# Tuning a minibinder against a TACO1/YebC-like protein

The target was a TACO1/YebC-like N-terminal domain-containing protein from Flavobacteriales: MGRAFEFRKARKLKRWSTMAKTFTRIGKDIVVAVKEGGPNPESNSRLRAIIQNAKSANMPKENILRAIKNASEKIMIILKKLLLKVMDRME

The starting design was a 92-residue minibinder: DDDEEEEERALMARAARQIIALFEALIEVIEDDEEDEDDAIYSKEDRKEIKRRARKAARELRRRLRNGLLSLVVLIRFHRILKDIVDFMLSQ

The predicted pose of the binder on its target:
């Protein structure tokens, strides 16, 4: 039971911690790339590259989709604020 | 005044570009799933329909952005389409 088992256990825990940090970073990068999306096709290329990086890091598709959903909800907050401003102007 | 309306128009254009980028991100996720074969999450039929809806929506919103045909109602509609696709994909 000795040393080989404990070495494998420690290595497994380190891999999980590294994966969690990587996934958090990629999720933040998606949000930033969406916010920076300008008229330039290169802005879209950055988002594509980040998603390819998530794929290479074996990020679960559910986590990628959650990040996309979070980014879309931030857009809706902006649109709701704009709607309220338009409604106030109409009065 | 003209400055406030111009700012709102710019904000709407920015929101449109962000929504388009998210449709394209969903297409990338589906294309990645196609490459997984036996480990794929989505059926061939679902992948085809998701891509069709996302591509159609992105294409139409891009056309409206390019031609100055954006409105808040239009943006909310396309955001709803995006949300519906994401929620379906997450439900699998």
């Amino acid at each position: 039971m000795g040393r080989a088992f404990e070495f494998r256990k420690a290595r497994k825990l380190k891999r999980w911690s590294t994966m969690a940090k990587t996934f958090t970073r990629i999720g933040k990068d998606i949000v930033v790339a969406v916010k920076e999306g300008g008229p330039n096709p290169e802005s879209n290329s950055r988002l594509r590259a980040i998603i390819q990086n998530a794929k290479s890091a074996n990020m679960p598709k559910e986590n990628i989709l959650r990040a996309i959903k979070n980014a879309s909800e931030k857009i809706m907050i902006i649109l709701k604020k704009l709607l309220l401003k338009v409604m106030d102007r109409m009065e | 005044d003209d400055d406030e309306e111009e700012e709102e128009r710019a904000l709407m254009a920015r929101a449109a570009r962000q929504i388009i980028a998210l449709f394209e991100a969903l297409i990338e996720v589906i294309e990645d799933d196609e490459e997984d074969e036996d480990d794929a999450i989505y059926s061939k039929e679902d992948r085809k329909e998701i891509k069709r809806r996302a591509r159609k929506a992105a294409r139409e919103l891009r056309r409206r952005l390019r031609n100055g045909l954006l409105s808040l109602v239009v943006l909310i509609r396309f955001h709803r389409i995006l949300k519906d696709i994401v929620d379906f994909m997450l439900s699998q």

The site was mostly helical, with hydrophobic target residues such as Leu65, Ile68, Ile75 and Leu79 lying among lysines and arginines. The binder met it chiefly with its first and third helices. Every structure and outcome here was computed, not measured. Each step mutated the baseline, the best design so far, and the headings name binder residues.

## Methionine in place of Gln18, glutamine in place of Glu35, aspartate in place of Leu90

Gln18 had touched the target's Val34, Lys35 and Ile75, Glu35 had paired with its Lys55, and Leu90 had rested on its Glu62, Leu65 and Arg66. With these mutations introduced, predicted binding weakened sharply, and the baseline stood. No reliable pose emerged, so contacts could not explain the loss.

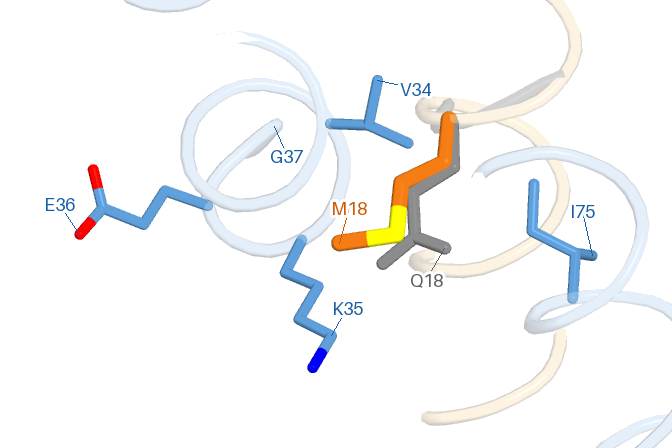
Methionine in place of Gln18, overlaid on the earlier pose near target Val34, Lys35 and Ile75, with the old side chain gray, the new orange and target residues blue. The close-ups each come from a single predicted structure, whose polar contacts are dashed; some don't hold up in repeat predictions, and the text doesn't count them.

## Aspartate in place of Glu8, phenylalanine in place of Ile76

Glu8 had contacted the target's Leu82 and Arg89, while Ile76, on the third helix, only grazed its Leu79. Owing to this pair, the modelled complex strengthened, and both entered the baseline. Asp8 formed salt bridges with target Lys85 and Arg89, and Phe76 lay against target Met76, Leu79, Lys80 and Leu83. Either the added charge pairing or the broader nonpolar contact could have been responsible.

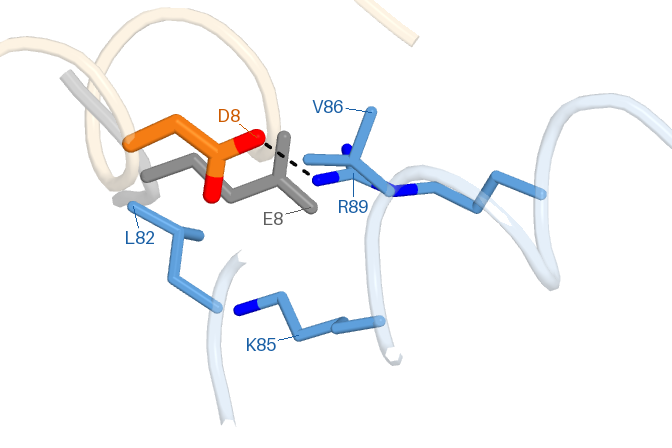
Aspartate in place of Glu8, with target Leu82, Lys85 and Arg89.

## Glutamate in place of Leu11, lysine in place of Arg14

Leu11 had leaned on the target's Ile78 and Leu82, and Arg14 had brushed its Lys35, Gly37 and Gly38. The binder bearing both mutations was predicted to hold about as well as the baseline, which stayed. Glu11 lost target Ile78 but paired with Lys85, perhaps an even trade, and Lys14 remained marginal.

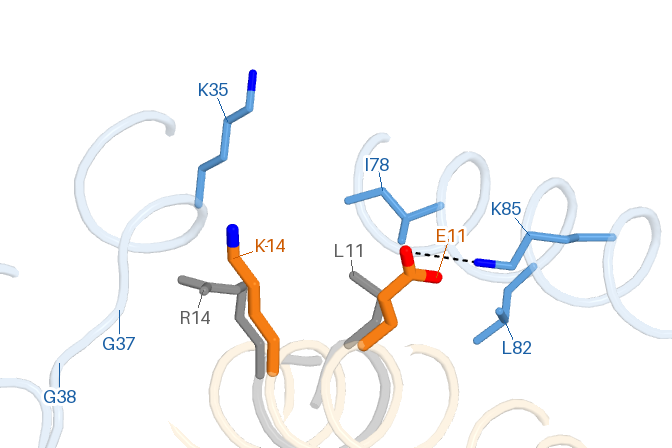
Glutamate in place of Leu11 and lysine in place of Arg14, with target Lys35, Ile78, Leu82 and Lys85.

## Lysine in place of Arg14, glycine in place of Gln18, alanine in place of Asn67

Of these, only Gln18 had engaged the target appreciably, including a hydrogen bond to its Val34 backbone. Computed binding came out on par with the baseline, and nothing was kept. Gly18 merely skimmed target Ile75 and the other two made no lasting contact, suggesting the glutamine was dispensable.

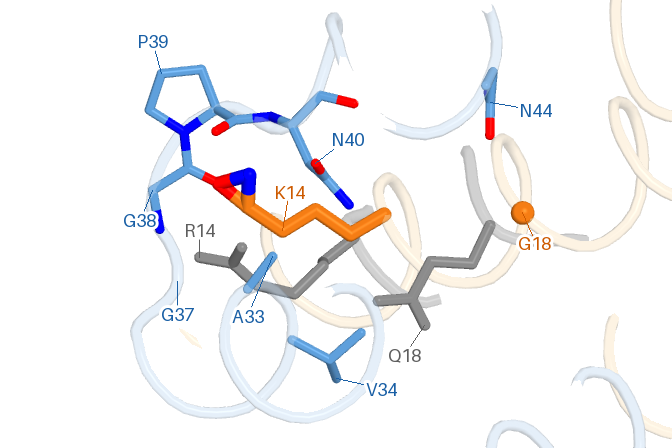
Lysine in place of Arg14 and glycine in place of Gln18, near target Val34, Gly37 and Gly38.

## Valine in place of both Glu28 and Asp32

These first-helix acids had formed salt bridges, Glu28 with the target's Arg48 and Asp32 with its Lys55 and Lys61. When the valines were introduced, predicted binding weakened, and they were dropped. Val28 touched target Ile51 and Val32 target Lys61, apparently too little to repay the lost charge pairs.

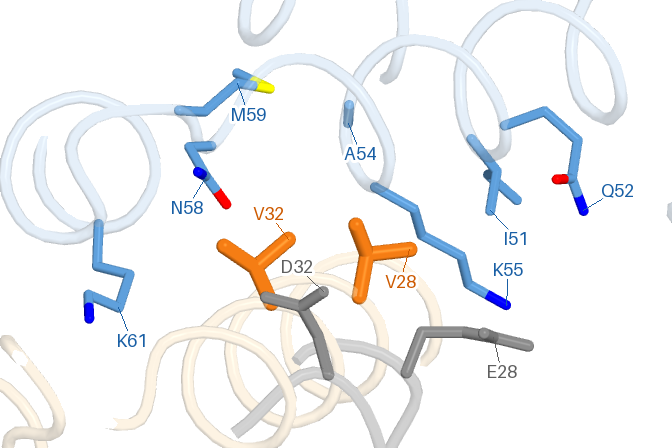
Valine in place of Glu28 and Asp32, with target Ile51, Lys55 and Lys61.

## Asparagine in place of Asp8, glutamine in place of Glu28, glycine in place of Asp36

Asp8 had paired with the target's Lys85 and Arg89, Glu28 with its Arg48, and Asp36, in a loop, with its Lys61. With these mutations the modelled complex weakened, leaving the baseline unchanged. The pose shifted, Asn8 hydrogen-bonded to target Lys85, and Gln28 and Gly36 lost contact. Removing three acids from against this basic surface was the likely cost.

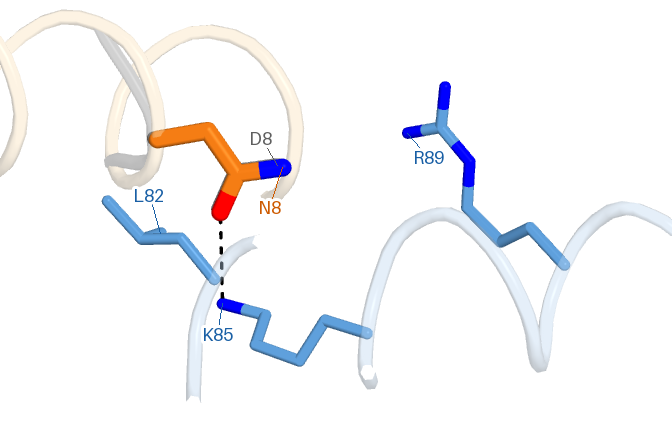
Asparagine in place of Asp8 near target Leu82, Lys85 and Arg89, with the old binder overlaid on the new pose.

## Arginine in place of Glu4, aspartate in place of Glu5, glutamine in place of Asp33

Glu4 had formed a salt bridge with the target's Arg89, which Glu5 grazed, and Asp33 one with its Lys61. This binder was predicted to hold less well than the baseline and was discarded. Arg4 set like charge beside target Arg89, Asp5 lost touch, and target Lys61 lost its bridges to binder residues 32, 33 and 36. Both ends of the helix probably suffered electrostatically.

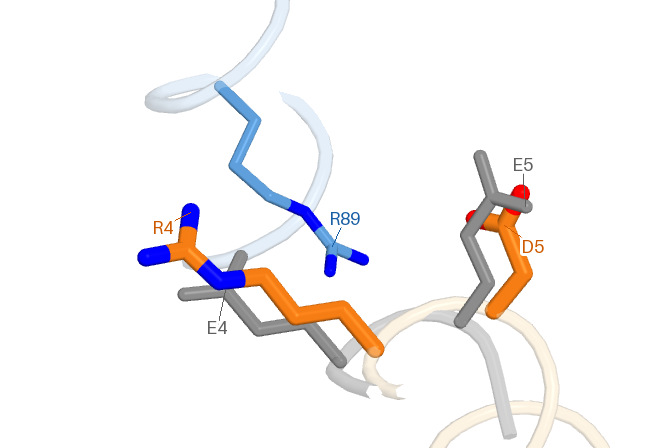
Arginine in place of Glu4 and aspartate in place of Glu5, beside target Arg89.

## Glutamate in place of Ala15, phenylalanine in place of Leu90

Ala15 had just reached the target's Ile75 and Leu79, while Leu90 lay on its Glu62, Leu65 and Arg66. The variant was computed to be far looser than the baseline, which remained. Glu15 put charge against hydrophobic target Ile78 and Leu79, Phe90 reached target Lys69, and binder Asp87 lost its bridge to that lysine. Either mutation could have done the damage.

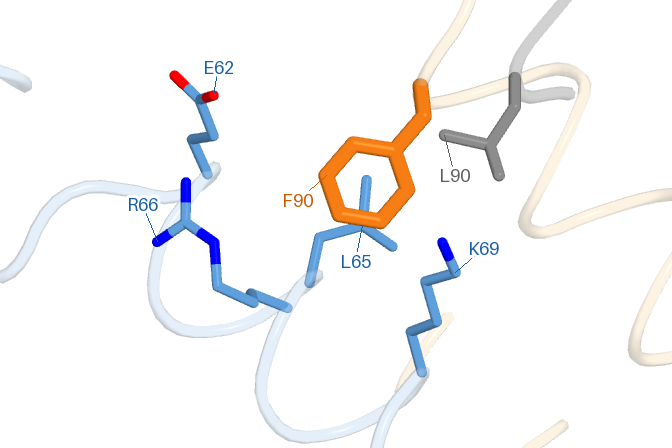
Phenylalanine in place of Leu90, with target Glu62, Leu65, Arg66 and Lys69.

## Glycine in place of both Gln18 and Ala21

Gln18 had contacted the target's Val34, Lys35 and Ile75, and Ala21 had brushed its Asn44 and Leu47. With the glycines introduced, predicted binding stayed about the same, and the baseline was retained. Both made only glancing contact, so neither original side chain seemed essential.

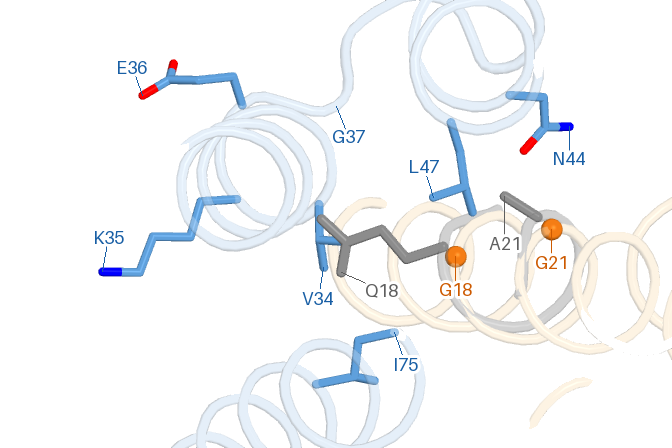
Glycine in place of Gln18 and Ala21, with target Val34, Asn44, Leu47 and Ile75.

## Glycine in place of Gln18, glutamine in place of Glu28, methionine in place of Asp32

Gln18 had lain by the target's Val34, Glu28 had paired with its Arg48, and Asp32 with its Lys55 and Lys61. Owing to these mutations, the modelled complex strengthened, and all three joined the baseline. Gly18 again made little contact. Gln28 hydrogen-bonded to the backbone of target Arg48 and touched Ile51, while Met32 stretched along both lysines to target Ile64. Longer side chains may have managed what the valines could not, although Gln28 had made no steady contact in the earlier, shifted pose.

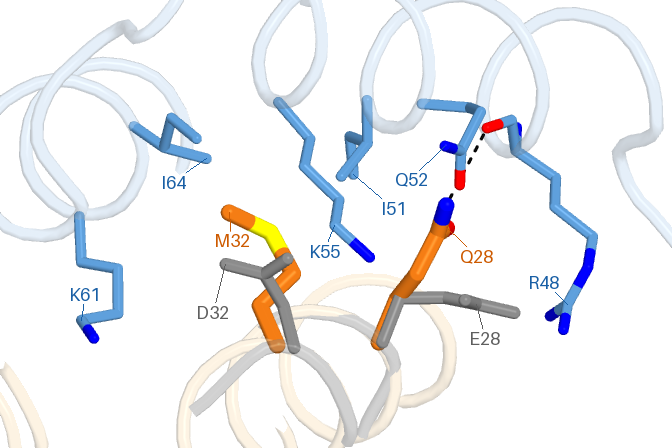
Methionine in place of Asp32 and glutamine in place of Glu28, with target Arg48, Ile51, Lys55, Lys61 and Ile64.

## Valine in place of Glu5, lysine in place of Glu35, asparagine in place of Arg66

Glu5 had grazed the target's Arg89, Glu35 had paired with its Lys55, and the binder's second-helix Arg66 with its Glu42. The binder bearing these mutations was predicted to hold less well, so the baseline stayed. Val5 touched nothing steadily, Lys35 faced like-charged target Lys55, and Asn66 only brushed target Pro41. The two broken salt bridges were the probable cause.

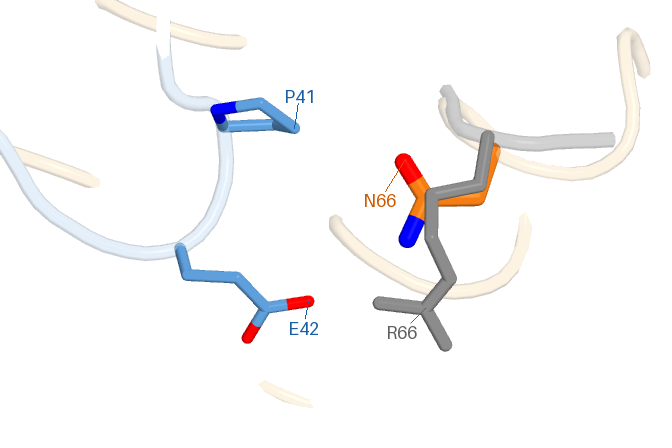
Asparagine in place of binder Arg66, with target Pro41 and Glu42.

## Leucine in place of Ala15, methionine in place of Ile41, histidine in place of Leu90

Ala15 had skimmed the target's Ile75 and Leu79, Ile41 in the loop had touched its Lys61, and Leu90 its Leu65, Arg66 and Lys69. Computed binding was far looser than the baseline's, and nothing was carried forward. Leu15 and Met41 actually gained contacts, while His90 lost target Arg66 and binder Gln28 lost its hydrogen bond. These changes did not readily explain so large a drop.

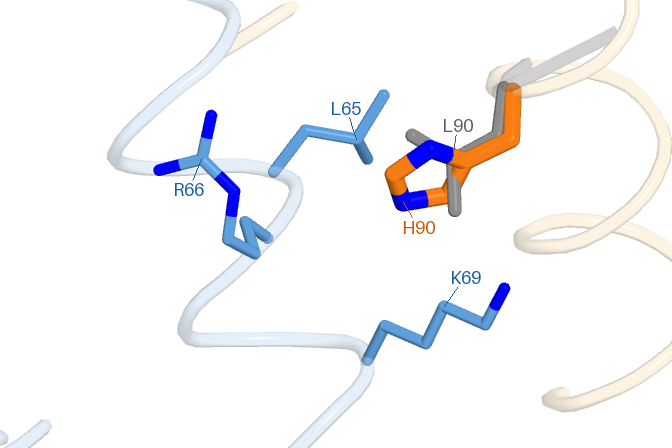
Histidine in place of Leu90 near target Leu65, Arg66 and Lys69, with the old binder overlaid on the new pose.

## Aspartate in place of Met32, asparagine in place of Asp87

Met32 had spanned the target's Lys55, Lys61 and Ile64, and Asp87 had paired with its Lys69. When these mutations were introduced, predicted binding weakened, and the baseline held. Asp32 kept only target Lys61, through a salt bridge, and Asn87 offered target Lys69 just a hydrogen bond. This fitted a preference for methionine at 32 without isolating it.

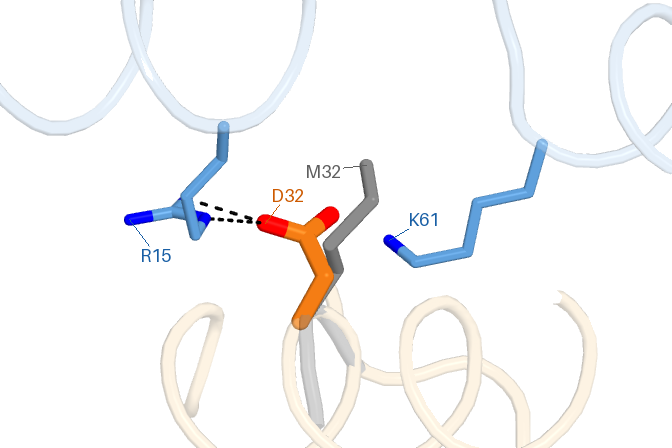
Aspartate in place of Met32 near target Arg15 and Lys61, with the old binder overlaid on the new pose.

## Tyrosine in place of Glu35, histidine in place of Arg66

Binder Glu35 and Arg66 had paired with the target's Lys55 and Glu42, respectively. With the substitutions the modelled complex weakened, and neither was kept. Tyr35 only grazed the lysine and His66 lost contact, again suggesting that at least one bridge mattered.

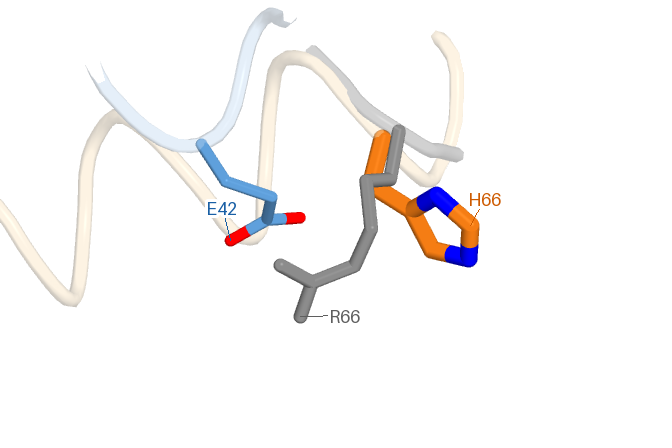
Histidine in place of binder Arg66, with target Glu42.

## Phenylalanine in place of Gln28, arginine in place of Leu90

Gln28 had engaged the target's Arg48 and Ile51, and Leu90 its Leu65, Arg66 and Lys69. This binder was predicted to hold far less well than the baseline and was set aside. Phe28 gave up the hydrogen bond for contact with target Ile51, Gln52 and Lys55. Arg90 paired with target Glu62 but sat close to Lys69, where repulsion may have offset that gain.

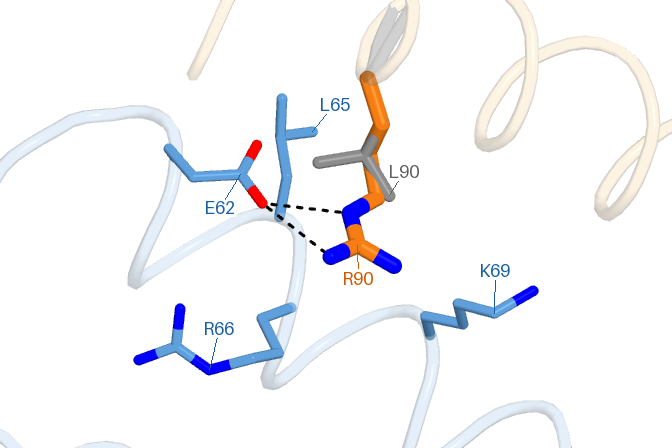
Arginine in place of Leu90, with target Glu62, Leu65, Arg66 and Lys69.

## Tyrosine in place of Glu24, leucine in place of Ala25, arginine in place of Leu90

Glu24 had brushed target residues 42 to 44, Ala25 had touched target Ile68, and Leu90 had covered target Leu65, Arg66 and Lys69. The variant was computed to be far looser, and the baseline stood. Tyr24 made no steady contact, Leu25 found no new partner, and Arg90 again approached target Lys69. Every variant lacking Leu90 had fared far worse, suggesting a close fit for leucine, though it was never mutated alone.

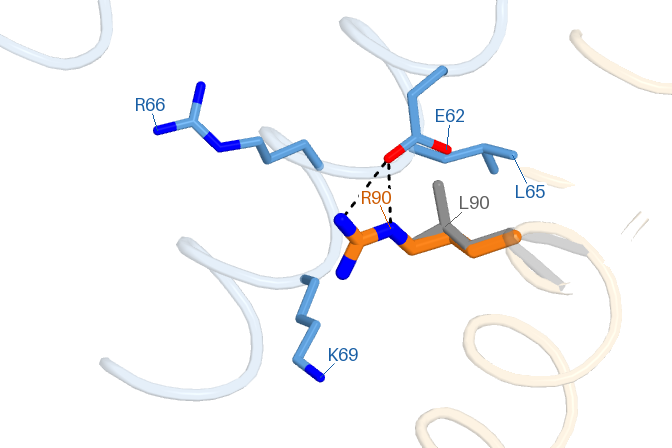
Arginine in place of Leu90 near target Glu62, Leu65, Arg66 and Lys69, with the old binder overlaid on the new pose.

## What this target wants from a binder

The best design carried Asp8, Gly18, Gln28, Met32 and Phe76, and was predicted to bind far better than the start, with a confidently modelled interface: DDDEEEEDRALMARAARGIIALFEALIQVIEMDEEDEDDAIYSKEDRKEIKRRARKAARELRRRLRNGLLSLVVLFRFHRILKDIVDFMLSQ

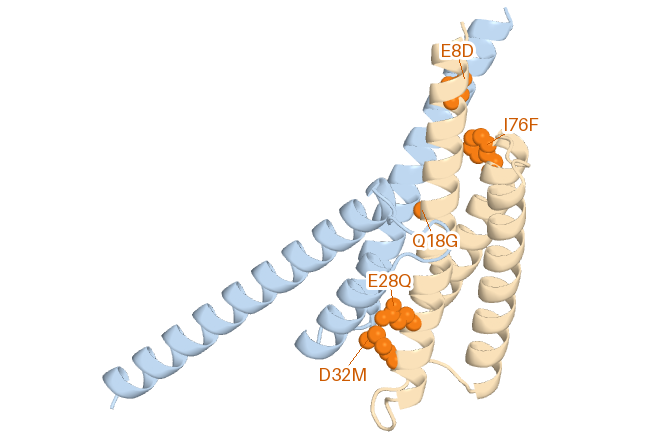
The final complex, with the target pale blue, the binder pale orange and side chains differing from the start as orange spheres.

The predictions favored a nonpolar center, with binder Leu90 on target Leu65, Phe76 over target Leu79 and Leu83, and the long, uncharged Gln28 and Met32 reaching target Ile51 and Ile64. Binder Ile19, Leu22 and Leu26 also lay on the target's hydrophobic stripe but went untested.

Around that center, they favored acids at binder positions 4, 8, 33, 35, 36 and 87, facing the target's lysines and Arg89, and arginine at binder position 66, facing target Glu42. Binder positions 11, 14, 18 and 21 appeared tolerant. The predictions argued against replacing Leu90, enlarging Ala15, using valines at 28 and 32, or setting positive charge beside the target's basic residues. Because mutations always came in groups, each single-position preference remained an inference.